# An antibody Fv against a DUF3037 domain-containing protein

The target is a DUF3037 domain-containing protein from Actinomycetes: MAARSAGQAGSAAVNEGTCAERDVFEYALLRVVPRVERGETMNAGVVLYCRARSLVVARTHLDEDRLRALDPHADPVGVRAALHAAERVCDGGDAAGQAAGDAPGSRFRWLVAPRSTVVQPGPVHTGLTCDPEAEAERLLELLVR

Starting heavy (HC) and light (LC) variable domains, each numbered sequentially: VH: QVQLVQSGGGVVQPGRSLKLSCLASGYNFEDQFYNWVKQRPGRGLEWIGRILPGSGYTHYNQDFKDRFTISRDKSKNTLYLQMNSLRPEDTAVYYCARSRYQSLADWGQGTLVTVSS VL: DIQMTQSPSTLSASVGDRVTITCKASENVDYYLSWYQQKPGKAPKLLIYGADDLQTGVPSRFSGSGSGTDFTLTISSLQPDDFATYYCGQFYYYQYTFGQGTKVEVK

Every structure and effect described here comes from computational prediction, and no binding was measured.

## The light chain's CDR-L1 loop

LC Y31H is predicted to bind much more tightly than the starting design. The tyrosine rests against target R80, whereas histidine contacts target T60 and H84 and hydrogen-bonds to E87. The smaller, polar ring seems to suit this patch, even though LC D52 loses its salt bridge to target R80. This mutant becomes the working design.

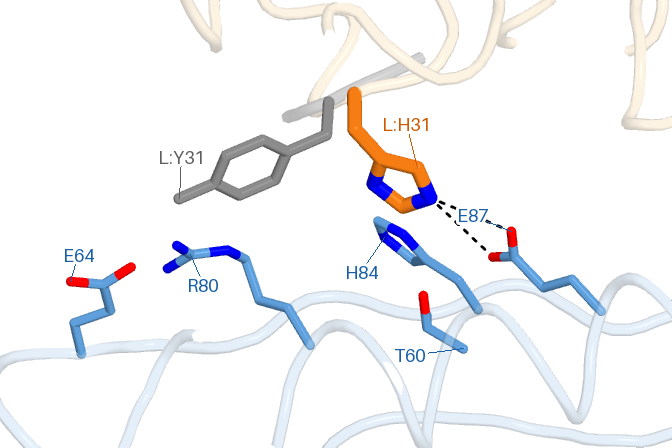
LC Y31H near target T60, R80, H84 and E87, with the old side chain gray, the new one orange and target residues blue. The close-ups each come from a single predicted structure, whose polar contacts are dashed; the description keeps to bonds found in a majority of the models.

For LC Y32W, the predicted effect is strongly negative. Tyrosine lies against target R59 and E87 and hydrogen-bonds to both E87 and the T60 backbone. Tryptophan, bulkier and without a hydroxyl, keeps only the packing with E87. The pose shifts, and LC Y92 loses its hydrogen bonds to target E141 and R145.

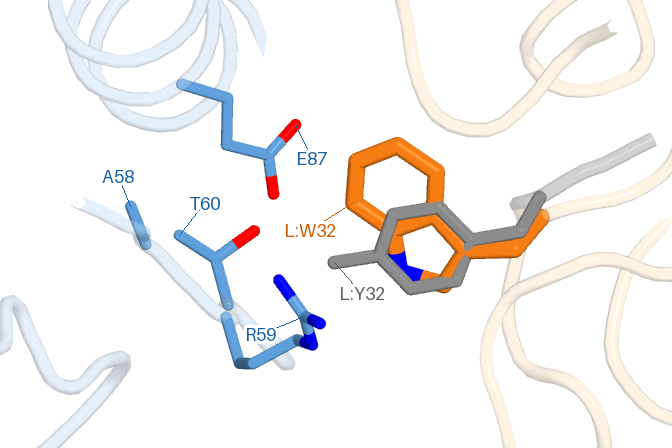
LC Y32W beside target R59, T60 and E87.

LC H31Y/Y93N is predicted to destabilize the complex. The restored tyrosine returns to target R80 and hydrogen-bonds to T60, but gives up the H84 and E87 contacts. In CDR-L3, asparagine loses the contact LC Y93 made with target E137. The first mutant suggests that the reversion is costly, but the share due to Y93N is unknown.

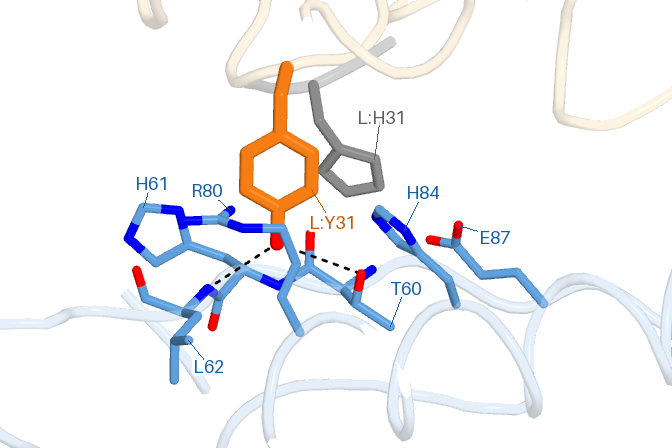
LC H31Y among target T60, R80, H84 and E87.

LC D30F is predicted to bind far more weakly. Aspartate hydrogen-bonds to target H61 and forms a salt bridge with R145, and phenylalanine can do neither. The model finds no reliable placement for this mutant, so the importance of those bonds is an inference from the old contacts.

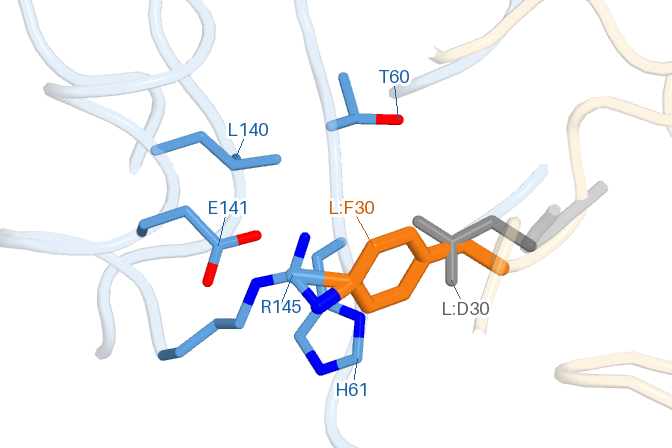
LC D30F with target H61 and R145.

## CDR-H2 and CDR-L3

The predicted effect of HC L52H is negative. Leucine makes a hydrophobic contact with target L55, and histidine touches both L55 and S54. Elsewhere, HC D31 gains a salt bridge to target R107, while LC Y94 loses a hydrogen bond to target R59. A polar ring is probably a poorer partner for L55 than another leucine is.

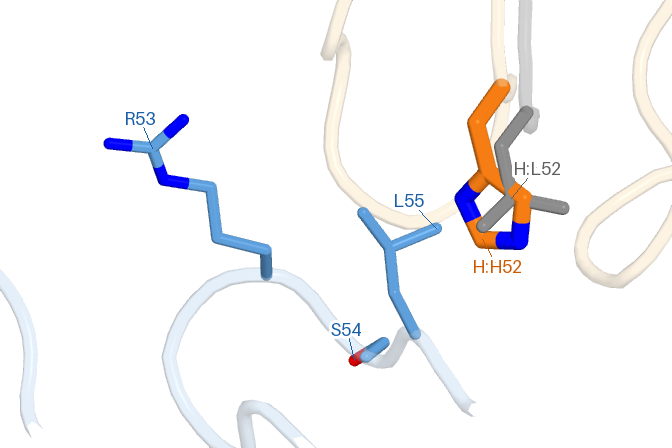
HC L52H next to target S54 and L55.

LC Y94F is predicted to stabilize the complex. Removing the hydroxyl costs the hydrogen bond to target R59, but the ring stays against R59 and E133 and now also reaches V57 and E137. Charged residues have nonpolar carbons along their stems, and broader packing against these and the valine may outweigh the lost bond. F94 joins H31 in the working design.

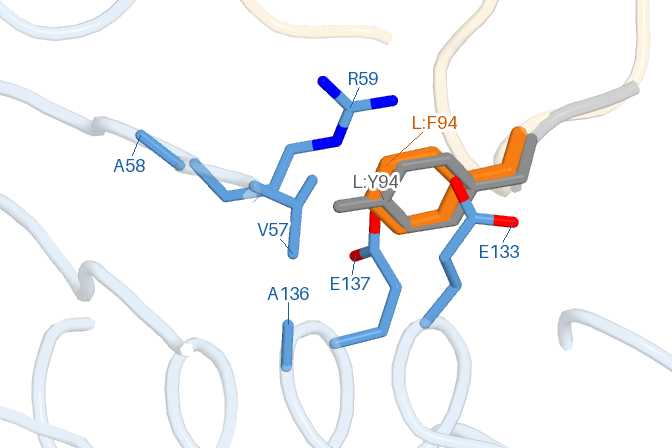
LC Y94F among target V57, R59, E133 and E137.

## Around target R59 and the neighboring helices

HC R100H with LC Y32M is predicted to bind much more weakly. In CDR-H3, arginine forms a salt bridge with target D94, while histidine finds no lasting partner. Methionine preserves the tyrosine's packing with target R59 and E87 but loses its hydrogen bonds to T60 and E87. Either loss, or both, could be responsible.

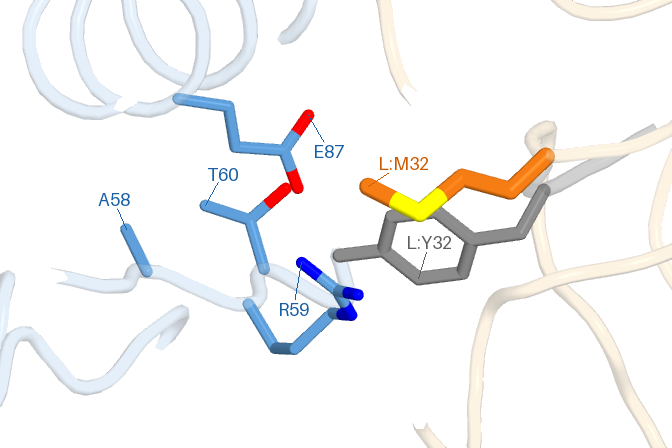
LC Y32M beside target R59, T60 and E87.

HC H59N leaves predicted binding essentially unchanged. Both histidine and asparagine only graze target E133 from CDR-H2, which fits a position that contributes little here. The working design keeps histidine.

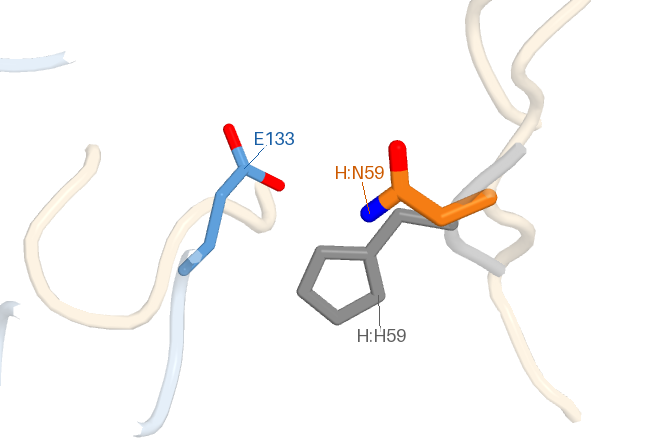
HC H59N near target E133.

LC D53W/F91Q has a negative predicted effect. In CDR-L2, aspartate just brushes target H84, whereas tryptophan lies against A81 and H84, and LC H31 loses its own contacts with that histidine. In CDR-L3, the backbone hydrogen bond from position 91 to target R59 gives way to a marginal contact. New packing may come at the expense of useful existing interactions, though the two substitutions cannot be separated.

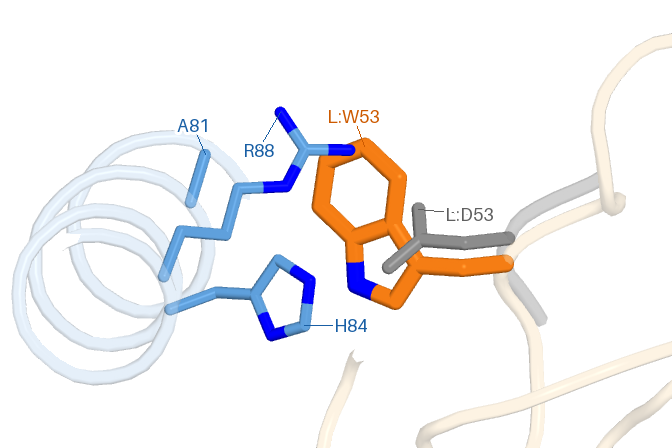
LC D53W alongside target A81 and H84.

LC Y32R is predicted to weaken binding. Arginine loses the tyrosine's contacts with target T60 and E87. It forms a salt bridge with target E137, but also brings positive charge close to R59 and R145, and the pose shifts. Repulsion may contribute, yet tryptophan, methionine and arginine all lose the same hydrogen bonds, which points to the tyrosine hydroxyl.

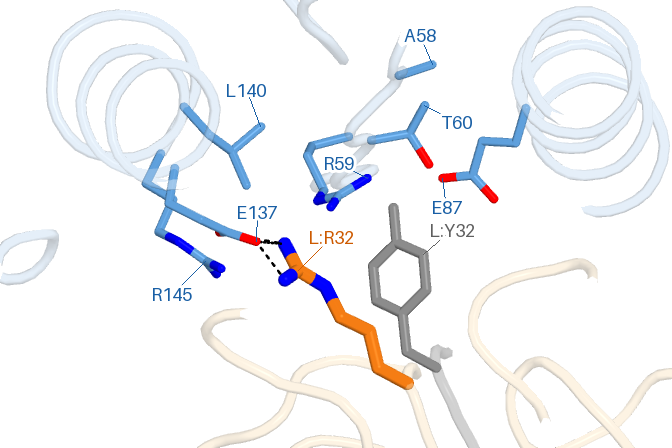
LC Y32R among target R59, E87, E137 and R145.

For LC F91D, the predicted effect is neutral. Aspartate retains the backbone hydrogen bond to target R59 and adds a salt bridge to it. However, the pose shifts, HC R50 comes close to that same arginine, and HC Y101 and Q102 lose hydrogen bonds to target D91 and R59, respectively. These changes may cancel the gain, and F91 stays.

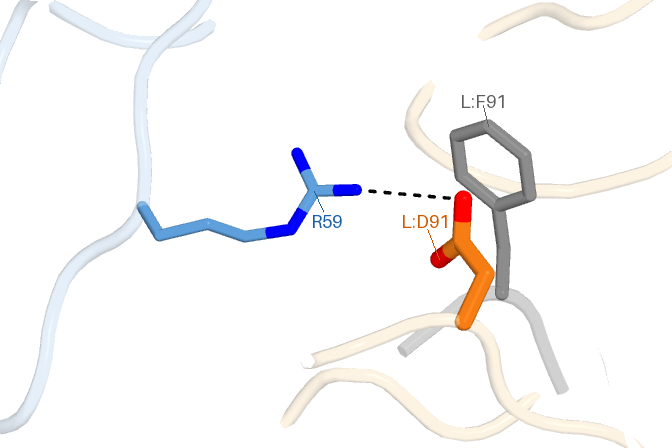
LC F91D with target R59.

HC R50E/LC F91L is predicted to destabilize the complex severely. The CDR-H2 arginine pairs with target E133, whereas glutamate pairs with target R88 in a different pose altogether. Leucine loses the backbone bond to target R59 and only skims R88. Charge reversal beside E133 is a plausible cause, but it is not tested alone.

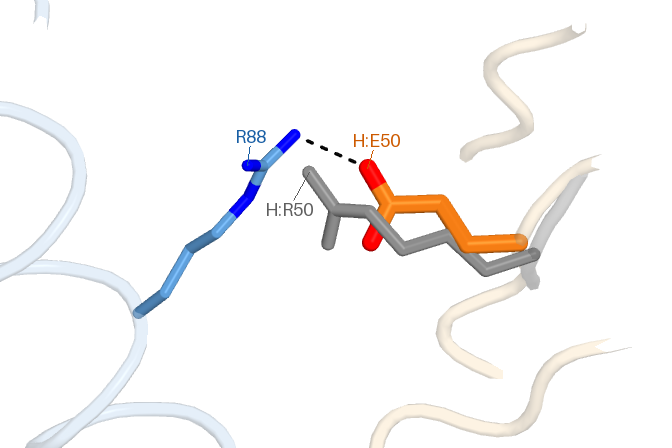
HC R50E near target R88, with the old binder laid onto the new pose.

## CDR-L3 and its neighboring loops

LC E27Y/F94N is predicted to bind more weakly. Neither residue at CDR-L1 position 27 holds a steady target contact. Asparagine at 94 hydrogen-bonds to target D131 and, through its backbone, to E137, but of the ring's packing partners it keeps only E133. HC Q102 and LC F91 also lose their bonds to target R59. The result fits a preference for a nonpolar ring at 94, although E27Y may contribute.

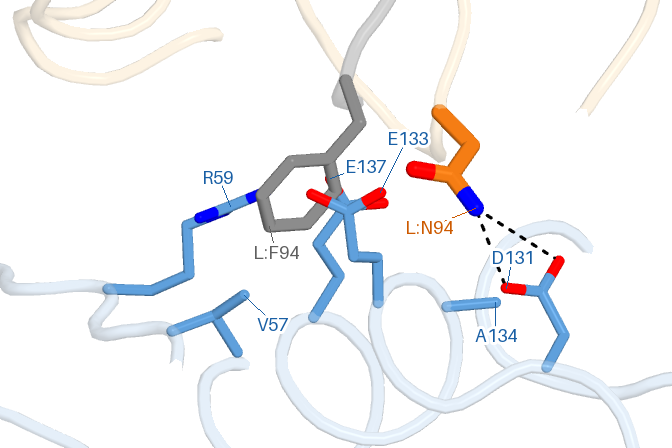
LC F94N among target V57, R59, D131, E133 and E137.

HC Q102N/LC Y93K is predicted to bind more tightly. The shorter asparagine keeps glutamine's hydrogen bond from CDR-H3 to target R59, and lysine lies against target E137 as tyrosine did. Positive charge may suit this acidic neighbor, but no salt bridge appears, and the contacts do not explain the gain or assign it to either substitution. Both are carried forward.

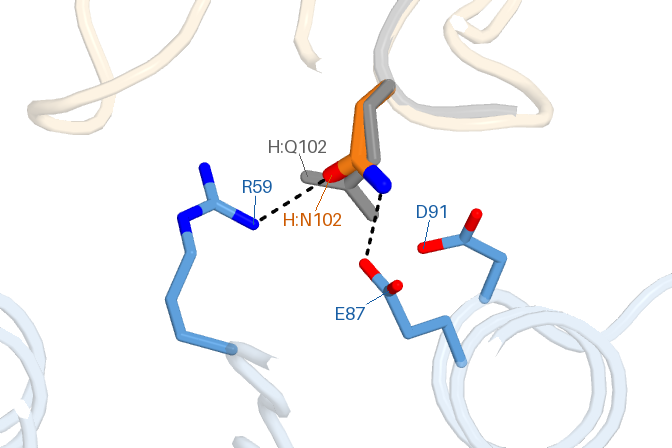
HC Q102N near target R59, E87 and D91.

## What the target wants from a binder

The best design combines LC Y31H/Y93K/Y94F with HC Q102N. It has a confidently modelled interface and is predicted to bind much more tightly than the starting design.

Final sequence: VH: QVQLVQSGGGVVQPGRSLKLSCLASGYNFEDQFYNWVKQRPGRGLEWIGRILPGSGYTHYNQDFKDRFTISRDKSKNTLYLQMNSLRPEDTAVYYCARSRYNSLADWGQGTLVTVSS VL: DIQMTQSPSTLSASVGDRVTITCKASENVDHYLSWYQQKPGKAPKLLIYGADDLQTGVPSRFSGSGSGTDFTLTISSLQPDDFATYYCGQFYKFQYTFGQGTKVEVK

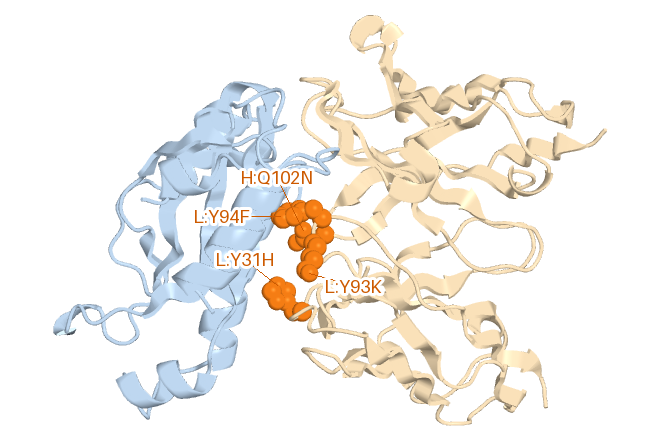
The final complex, with the target pale blue, the binder pale orange and side chains that differ from the start as orange spheres.

The predictions favor a polar CDR-L1: aspartate at LC 30 for target H61 and R145, histidine at LC 31 for H84 and E87, and tyrosine at LC 32 for T60 and E87. They favor nonpolar side chains at LC 94, where phenylalanine covers target V57 and the nearby charged stems, and at HC 52, where leucine meets target L55. HC N102 and LC K93 are favored as a pair.

With less direct evidence, they support keeping the salt bridges from HC R50 to target E133 and from HC R100 to target D94, along with the backbone bond from LC 91 to target R59. HC 59 tolerates asparagine, and LC 91 tolerates aspartate.

The predictions argue against replacing LC Y32, putting a hydrophobic ring at LC 30 or putting a polar one at HC 52. They also caution against adding a salt bridge or a bulky side chain that disturbs the contacts already in place.